Scientist: The target is a DUF4595 domain-containing protein from Capnocytophaga canimorsus: MGKRLPLPSKTLKNIINMKKMKLLVAALLLVGCSKDNANSEGENHQSFVYPKKVVQTYTQKDYEAGKEVVNNYRKEEENQIENDKILATTQTIFKNGKKHEATKIIFFYENDLLKNLVITDLESGKQTFKGTFSYQDGKLIEKTEERSNKGETNIITYTYTYEGDKLVKIEEKRSENSKIIRKFTYPSDNEIKEVEGIVATDGGPVPPSDEKTYTLDAQKRVIKSVVNNNSVYEYQYDDKKNILHVTWSLKIFPDYFIDVERMKNNLVHTKLIVDNKEMETTQYNYQYHSNGYPVRVVKDLKRHNESSPETSITEYTY

The starting minibinder is: MAYFIEVYKDTDRDSYIVKVENLKTGDELKVEVEPKGGDFELYFEDRLRDENLERLIRRAAYSIS

This is the structural model for those sequences.
């Protein structure tokens, strides 16, 4: 959605009413106790806990015919869970109290691995997305996305390269003439560096590469990131388990290892600093269920040039 | 040079509105970005011939697609 960003890094995560948002929903719904994760305490047999229903309410700045407006949204998600796996998810989005979008995600597994998923628009009955996942040695090496919109289908292919267990490259091919390459290096146990660039094979102009540095704490949670030696993000966590930190999701979304919303504990505060000026903060306040996971989360986003925060409320039913 | 870039969806158009604030000058720019052929077409309300800024706007658009 809308978010002020320093050069040229952004985190465009307010709300995206696009294919990334549908993939983010799928990632929220990806589940399964991963067998034998070497990084897990308590080892292999953790109980599977995942919400049956998620309701999120929020406000968002949008544009409508070139004109800035503020809309109220309600997003309802219902999960069909059997045998520690999500089989299907229904998601409905209401805009200003009126049904705006409804989708269903169906997950297909083979040998306990997610092999593909299909997203259908429930109003039209048409398939809008198909993801296909390919593995080697238990690691995702390729993902193909077929995205359909207004009678056009676009295919995006992701290729993942590892050195040992460490992700070192993601190649995203969106067209015959261009691809996005993300490269990761590991200067120390508590530092990860990423360089992201576009390669144009037709000689067309390309933007400059983005360079990011992630600082990890002793628990391997990202507590700081610096983008292009200019923008500083700072993050704080509590000591409670994060429902979105699912070992299986890292196997099908390998780049989640640097996603602050997918760290092993819940995010409680974020801060963005540009040119020594605090541009944005976010505060998270949790109410917990007796199972140890949240029943309600209030997120307050405050921008430097706004008098009141932008609030979202998420409620979980287990 | 320090820019603050925001990306919004125009829900009535199949496009995005990218707002750019120059933090040194306070100047603001608004650019409409339309997805086309796996890339983007940029439509300026004001004609701007800063190639570096145009590249940054495309980068922001790639990040949300």
């Amino acid at each position: 959605m809308g978010k002020r960003l320093p050069l040229p890094s952004k985190t465009l995560k307010n709300i995206i009413n696009m294919k990334k948002m549908k993939l983010l929903v799928a990632a929220l719904l990806l589940v399964g106790c991963s067998k034998d994760n070497a990084n897990s305490e308590g080892e292999n047999h953790q109980s599977f806990v995942y919400p049956k229903k998620v309701v999120q309410t929020y406000t968002q700045k949008d544009y409508e015919a070139g004109k800035e407006v503020v809309n109220n949204y309600r997003k309802e998600e219902e999960n069909q869970i059997e045998n520690d796996k999500i089989l299907a998810t229904t998601q409905t989005i209401f805009k200003n109290g009126k049904k705006h979008e409804a989708t269903k995600i169906i997950f297909f597994y083979e040998n306990d691995l997610l092999k593909n998923l299909v997203i259908t628009d429930l109003e039209s009955g048409k398939q809008t997305f198909k993801g296909t996942f390919s593995y080697q040695d238990g690691k995702l090496i390729e993902k193909t996305e077929e995205r359909s919109n207004k009678g056009e289908t676009n295919i995006i292919t992701y290729t993942y390269t590892y050195e040992g267990d460490k992700l070192v490259k993601i190649e995203e091919k969106r067209s015959e003439n261009s691809k996005i390459i993300r490269k990761f290096t590991y200067p120390s146990d508590n530092e990860i560096k990423e360089v992201e660039g576009i390669v144009a094979t037709d000689g067309g102009p390309v933007p400059p590469s983005d360079e990011k540095t992630y600082t990890l704490d002793a628990q391997k949670r990202v507590i700081k990131s610096v983008v292009n030696n200019n923008s500083v993000y700072e993050y704080q966590y509590d000591d409670k388990k994060n429902i979105l930190h699912v070992t299986w999701s890292l196997k099908i979304f390998p780049d989640y290892f640097i996603d602050v919303e997918r760290m092993k504990n819940n995010l409680v505060h974020t801060k963005l600093i540009v040119d020594n000026k605090e541009m944005e903060t976010t505060q998270y306040n949790y109410q917990y269920h007796s199972n140890g996971y949240p029943v309600r989360v209030v997120k307050d986003l405050k921008r430097h040039n706004e008098s009141s925060p932008e609030t979202s409320i998420t409620e979980y039913t287990y | 040079m320090a820019y603050f870039i925001e990306v919004y969806k125009d829900t009535d158009r199949d496009s995005y509105i990218v707002k750019v604030e120059n933090l040194k000058t306070g100047d603001e720019l608004k650019v409409e970005v339309e997805p086309k052929g796996g890339d983007f077409e940029l439509y300026f309300e004001d004609r701007l011939r800063d190639e570096n800024l145009e590249r940054l706007i495309r980068r922001a658009a790639y990040s949300i697609s």

Colleague: Every structure and outcome here is computed, not measured.

Scientist: The first step makes loop edits R13M and S65E. Suppose I claim it binds better?

Colleague: I disagree; it's predicted about equal, so the start stays. Glu65 forms salt bridges with target Arg147 and Arg174 but sits near Glu145. Met13 loses arginine's contact with target Ala65.

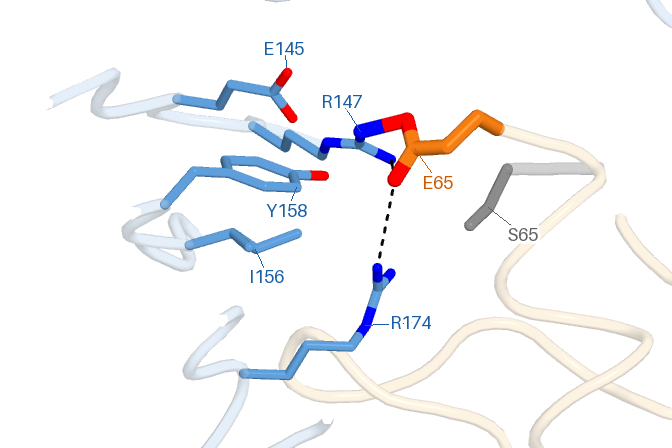
S65E near target Glu145, Arg147 and Arg174, with the old side chain gray, the new orange and target residues blue. These views use one predicted model apiece and draw its polar contacts as dashes; the text counts only contacts that most of the models share.

Scientist: Compare the start with F4Y, V7S and K9V in strand 1, plus helix edit R55Q. Which binds tighter?

Colleague: Neither, as modelled. In a different pose, Tyr4 hydrogen-bonds to target Glu280, which phenylalanine's ring cannot do, but position 9 loses its backbone hydrogen bond with target Tyr63.

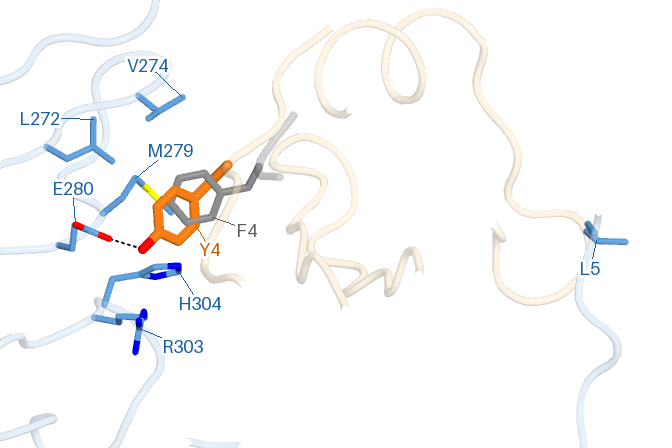
F4Y near target Met279 and Glu280.

Scientist: Is F4Q with helix edit I64W a gain or a loss?

Colleague: A predicted wash. Gln4 gives up the ring's contacts with target Met279 and His304 and meets Asn17 instead, while the bulky Trp64 rests on target Met18.

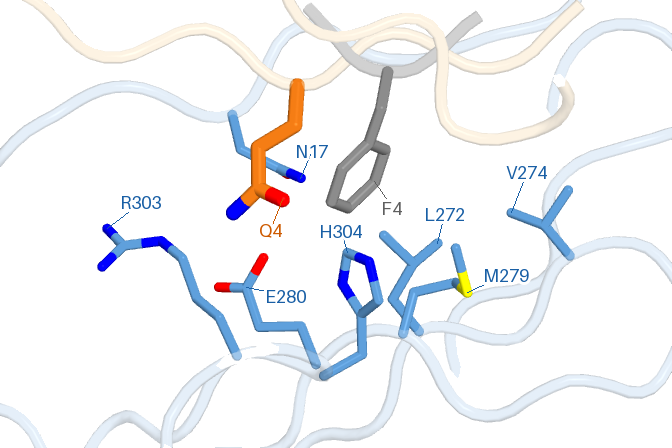
F4Q with target Asn17, Met279 and His304.

Scientist: Would you agree that R13G with helix edit L56K binds better?

Colleague: No, it comes out about equal in the prediction. The binder sits differently, with Gly13 off target Ala65 and Lys56 grazing target Asn228 where leucine lay against Pro8.

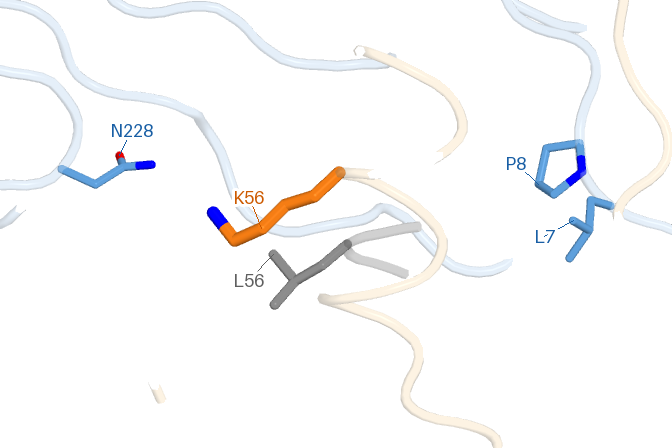
L56K with target Pro8 and Asn228.

Scientist: Which binds tighter, the start or D10N in strand 1 with R59L in the helix?

Colleague: They look equivalent computationally. Asn10 loses aspartate's hydrogen bonds to the target backbone. Leu59 trades a salt bridge with target Asp210 for largely hydrophobic contact, including Leu12, Ile180 and Ile198.

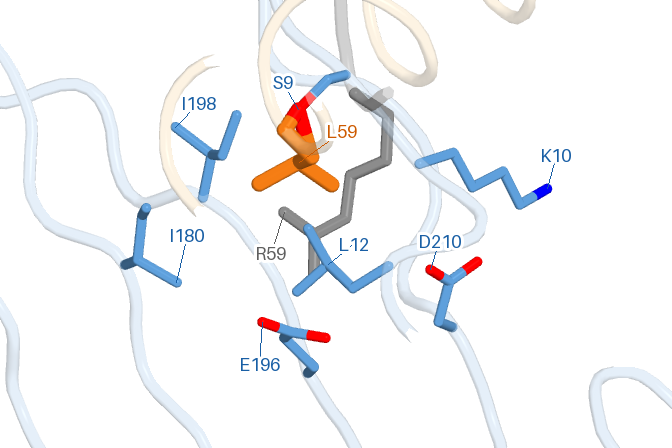
R59L with target Leu12, Ile180, Ile198 and Asp210.

Scientist: Do M1V, at the binder's tip, and F4M help or hurt?

Colleague: Neither, by prediction. Position 1 hardly engages the target either way. Met4 stays hydrophobic and keeps target Met279, though it loses His304.

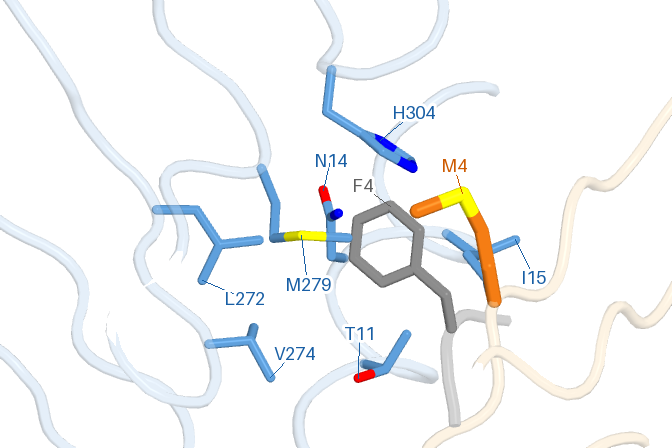
F4M near target Met279 and His304.

Scientist: Say I claim M1E with strand 2 edit E21Q improves binding.

Colleague: I disagree; predicted binding is about the same, and the start remains the best design so far. Both old residues only brush the target, and neither replacement makes steady contact.

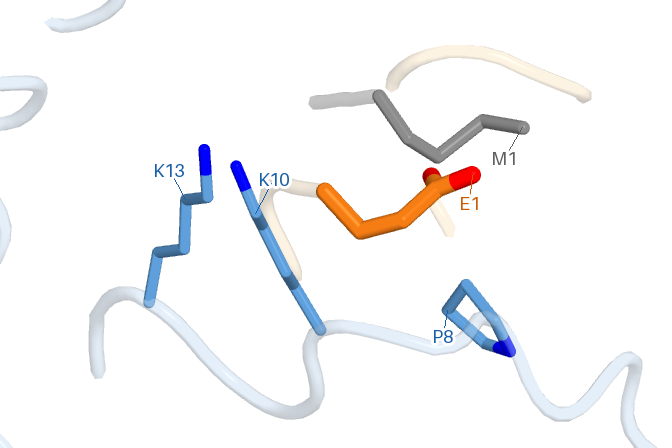
M1E with target Pro8, Lys10 and Lys13.

Scientist: How does the start compare with Y8L in strand 1 plus G38L in a loop?

Colleague: The variant is predicted to bind tighter and becomes the best design so far. Leu8 keeps target Lys61 and exchanges Tyr63 for Asp62 and Glu68. Gly38 had no steady contact, whereas Leu38 lies against target Asn154, Ile156 and Arg174. That added hydrophobic surface may help, though the edits aren't separated.

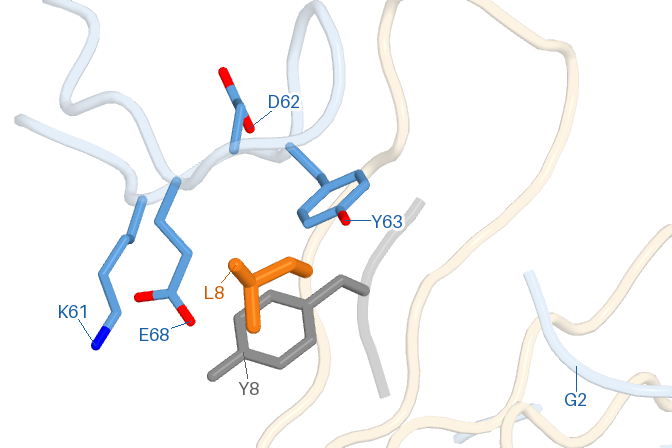
Y8L near target Lys61, Asp62, Tyr63 and Glu68.

Scientist: On that design, is D10N with loop edit T11L a gain or a loss?

Colleague: A predicted gain, and both carry forward. Asn10 keeps contact with target Tyr63. Leu11 loses threonine's hydrogen bond to target Glu64, but still contacts Asp62 and Glu64 and pairs with Tyr63's backbone. Removing a negative charge and adding nonpolar bulk might suit this acidic stretch, although D10N brought no gain alongside R59L.

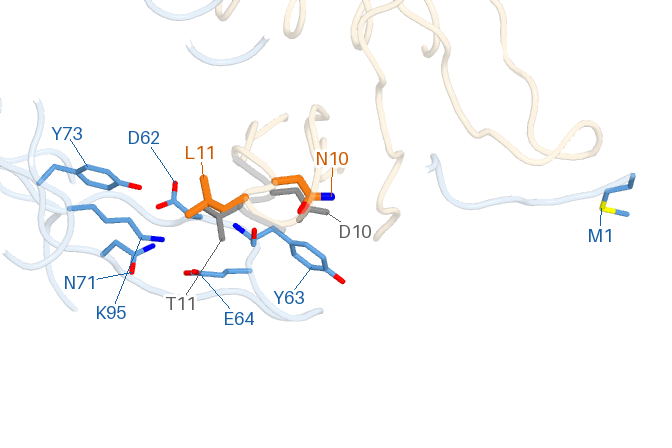
T11L and D10N near target Asp62, Tyr63 and Glu64.

Scientist: Would you agree that loop edits R13Q and E45A improve on that?

Colleague: No, they're predicted about equal and aren't kept. Position 13 merely grazes the target, at Pro8 before and Arg4 after, and position 45 has no steady contact either way.

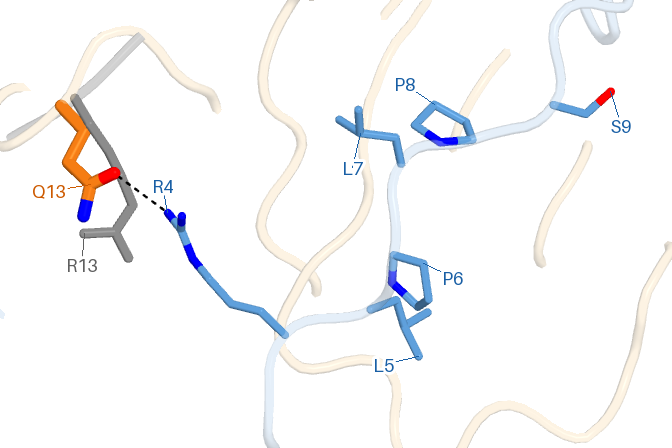
R13Q with target Arg4 and Pro8.

Scientist: Which binds tighter, the best design so far or its variant with loop edits D12S and R13Q?

Colleague: Neither, as computed, so nothing changes. Ser12 keeps aspartate's hydrogen bond to target Ala65's backbone but loses Gly66 and Glu64, apparently at little cost. Gln13 makes no steady contact.

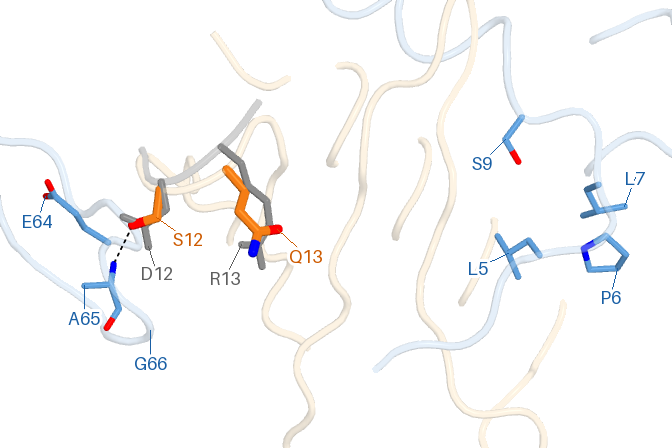
D12S and R13Q with target Glu64, Ala65 and Gly66.

Scientist: Do F4Y and E6R in strand 1, L23V in a loop and E54Y in the helix add up to a gain or a loss?

Colleague: A predicted gain, and all carry forward. Tyr4 keeps the ring contacts and adds hydrogen bonds to target Glu280 and Arg303. Position 6 switches partners: glutamate paired with target Lys61 and Arg303, while arginine pairs with Glu306 and Glu310. Either charge has like-charged neighbours there.

Val23 keeps target Val274 and Met279 and adds a backbone hydrogen bond to Lys277. Tyr54 reaches target Leu7, Pro8 and Leu12, where glutamate had no steady contact. No single edit earns the credit, and F4Y gave no gain in its earlier combination.

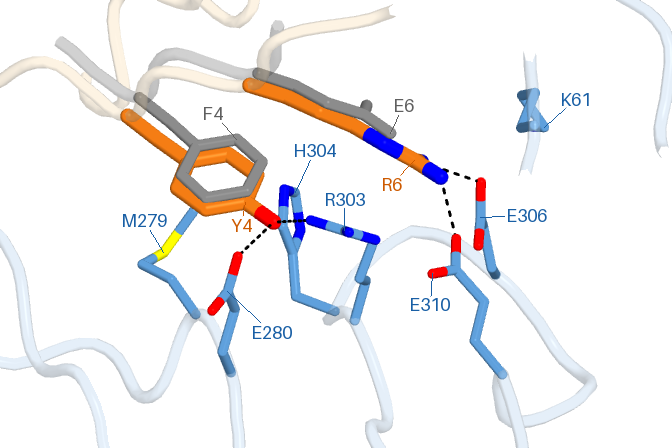
F4Y and E6R near target Glu280, Arg303, Glu306 and Glu310.

Scientist: Suppose I claim loop edits L11F and S65V bind better still.

Colleague: The prediction agrees, making this the best design so far. Phe11 keeps leucine's contacts with target Asp62, Tyr63, Glu64 and Lys95, and also reaches His100, so the larger ring plausibly fills the site better. Val65, like the serine before it, only skims the target, though a contribution isn't excluded.

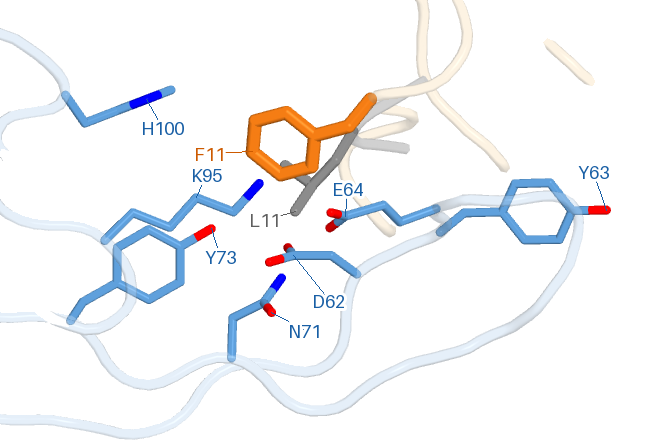
L11F near target Asp62, Glu64, Lys95 and His100.

Scientist: Compare that with V7P in strand 1 plus F11L. Which binds tighter?

Colleague: The best design so far does; the variant is predicted weaker and is dropped. Leu11 loses target His100. Position 7 has no steady contact either way, but proline lacks a backbone NH and may distort the strand. Either edit could be responsible.

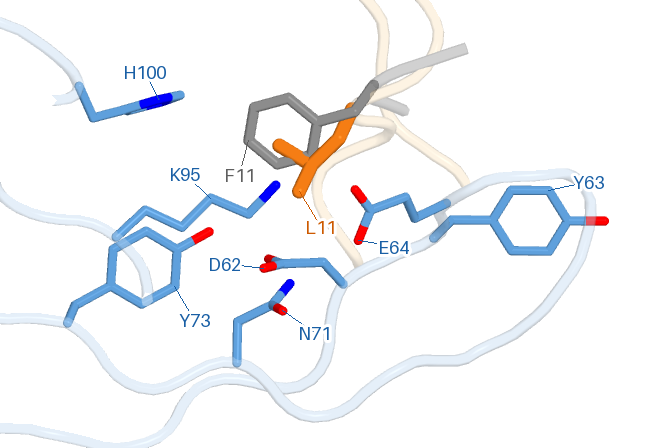
F11L near target Lys95 and His100.

Scientist: Is Y16R in strand 2 with L56A in the helix a gain or a loss?

Colleague: A large predicted loss, so neither stays, and the binder can no longer be placed with confidence. Neither old residue has steady target contact, so contacts don't explain it. Perhaps one or both support the binder's own fold.

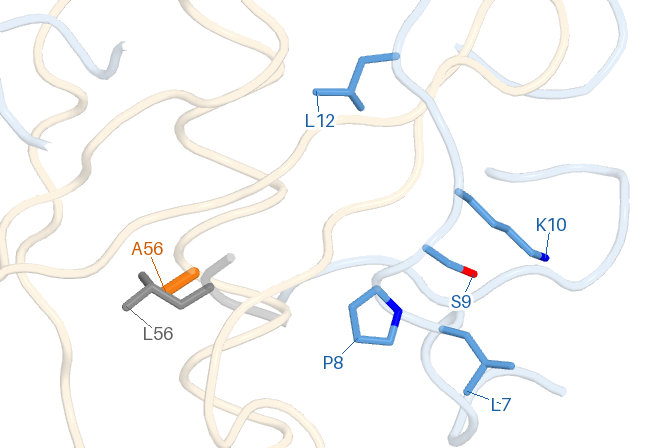
L56A with target Leu7, Pro8 and Leu12.

Scientist: Would you agree that Y3W in strand 1 with helix edit I64L binds better?

Colleague: No, it's modelled as about equal and isn't kept. Trp3, like tyrosine, only brushes target Val274, now with Asn230 too. Leu64 loses a faint contact with target Met21.

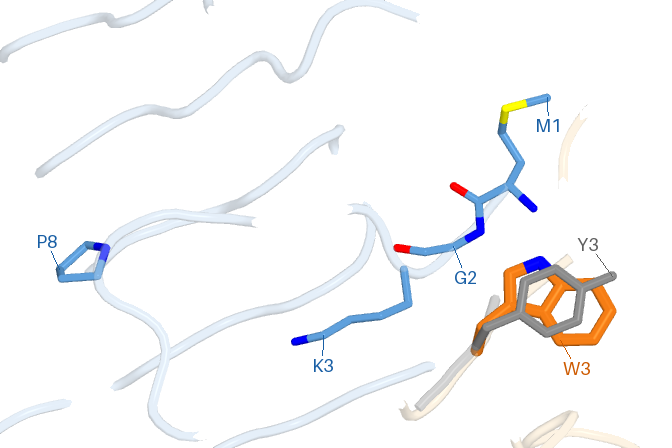
Y3W with target Met1, Gly2, Lys3 and Pro8.

Scientist: Which design is best overall?

Colleague: The one carrying F4Y, E6R, Y8L, D10N, T11F, L23V, G38L, E54Y and S65V. It's predicted to bind far better than the start, with a confidently modelled interface: MAYYIRVLKNFDRDSYIVKVENVKTGDELKVEVEPKGLDFELYFEDRLRDENLYRLIRRAAYSIV

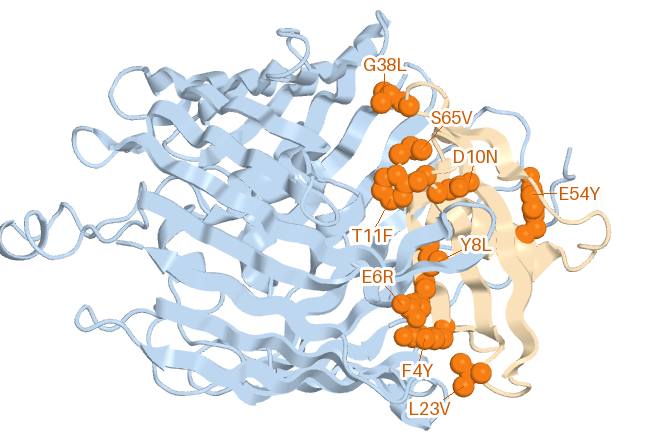
The final complex, with the target pale blue, the binder pale orange and changed side chains as orange spheres.

Scientist: So what does this target want from a binder?

Colleague: The predictions favor backbone pairing between binder positions 9 and 11 and target Tyr63, with leucine at 8, asparagine at 10 and an aromatic ring at 11 reaching target Lys95 and His100. They also favor Tyr4 hydrogen-bonding to target Glu280 and Arg303, Arg6 pairing with target Glu306 and Glu310, Val23 against target Val274 and Met279, and Leu38 against target Ile156.

On the helix, Tyr54 lies on target Pro205 in the final model, Tyr62 on target Ile198, and Arg59 pairs with target Glu196 and Asp210. Edits came in groups, so these preferences are inferences.

Changes at marginal positions such as 1, 13 and 64 bring little predicted benefit. Avoid combining proline at 7 with a smaller residue at 11, and especially Y16R with L56A: residues without steady target contact may still matter.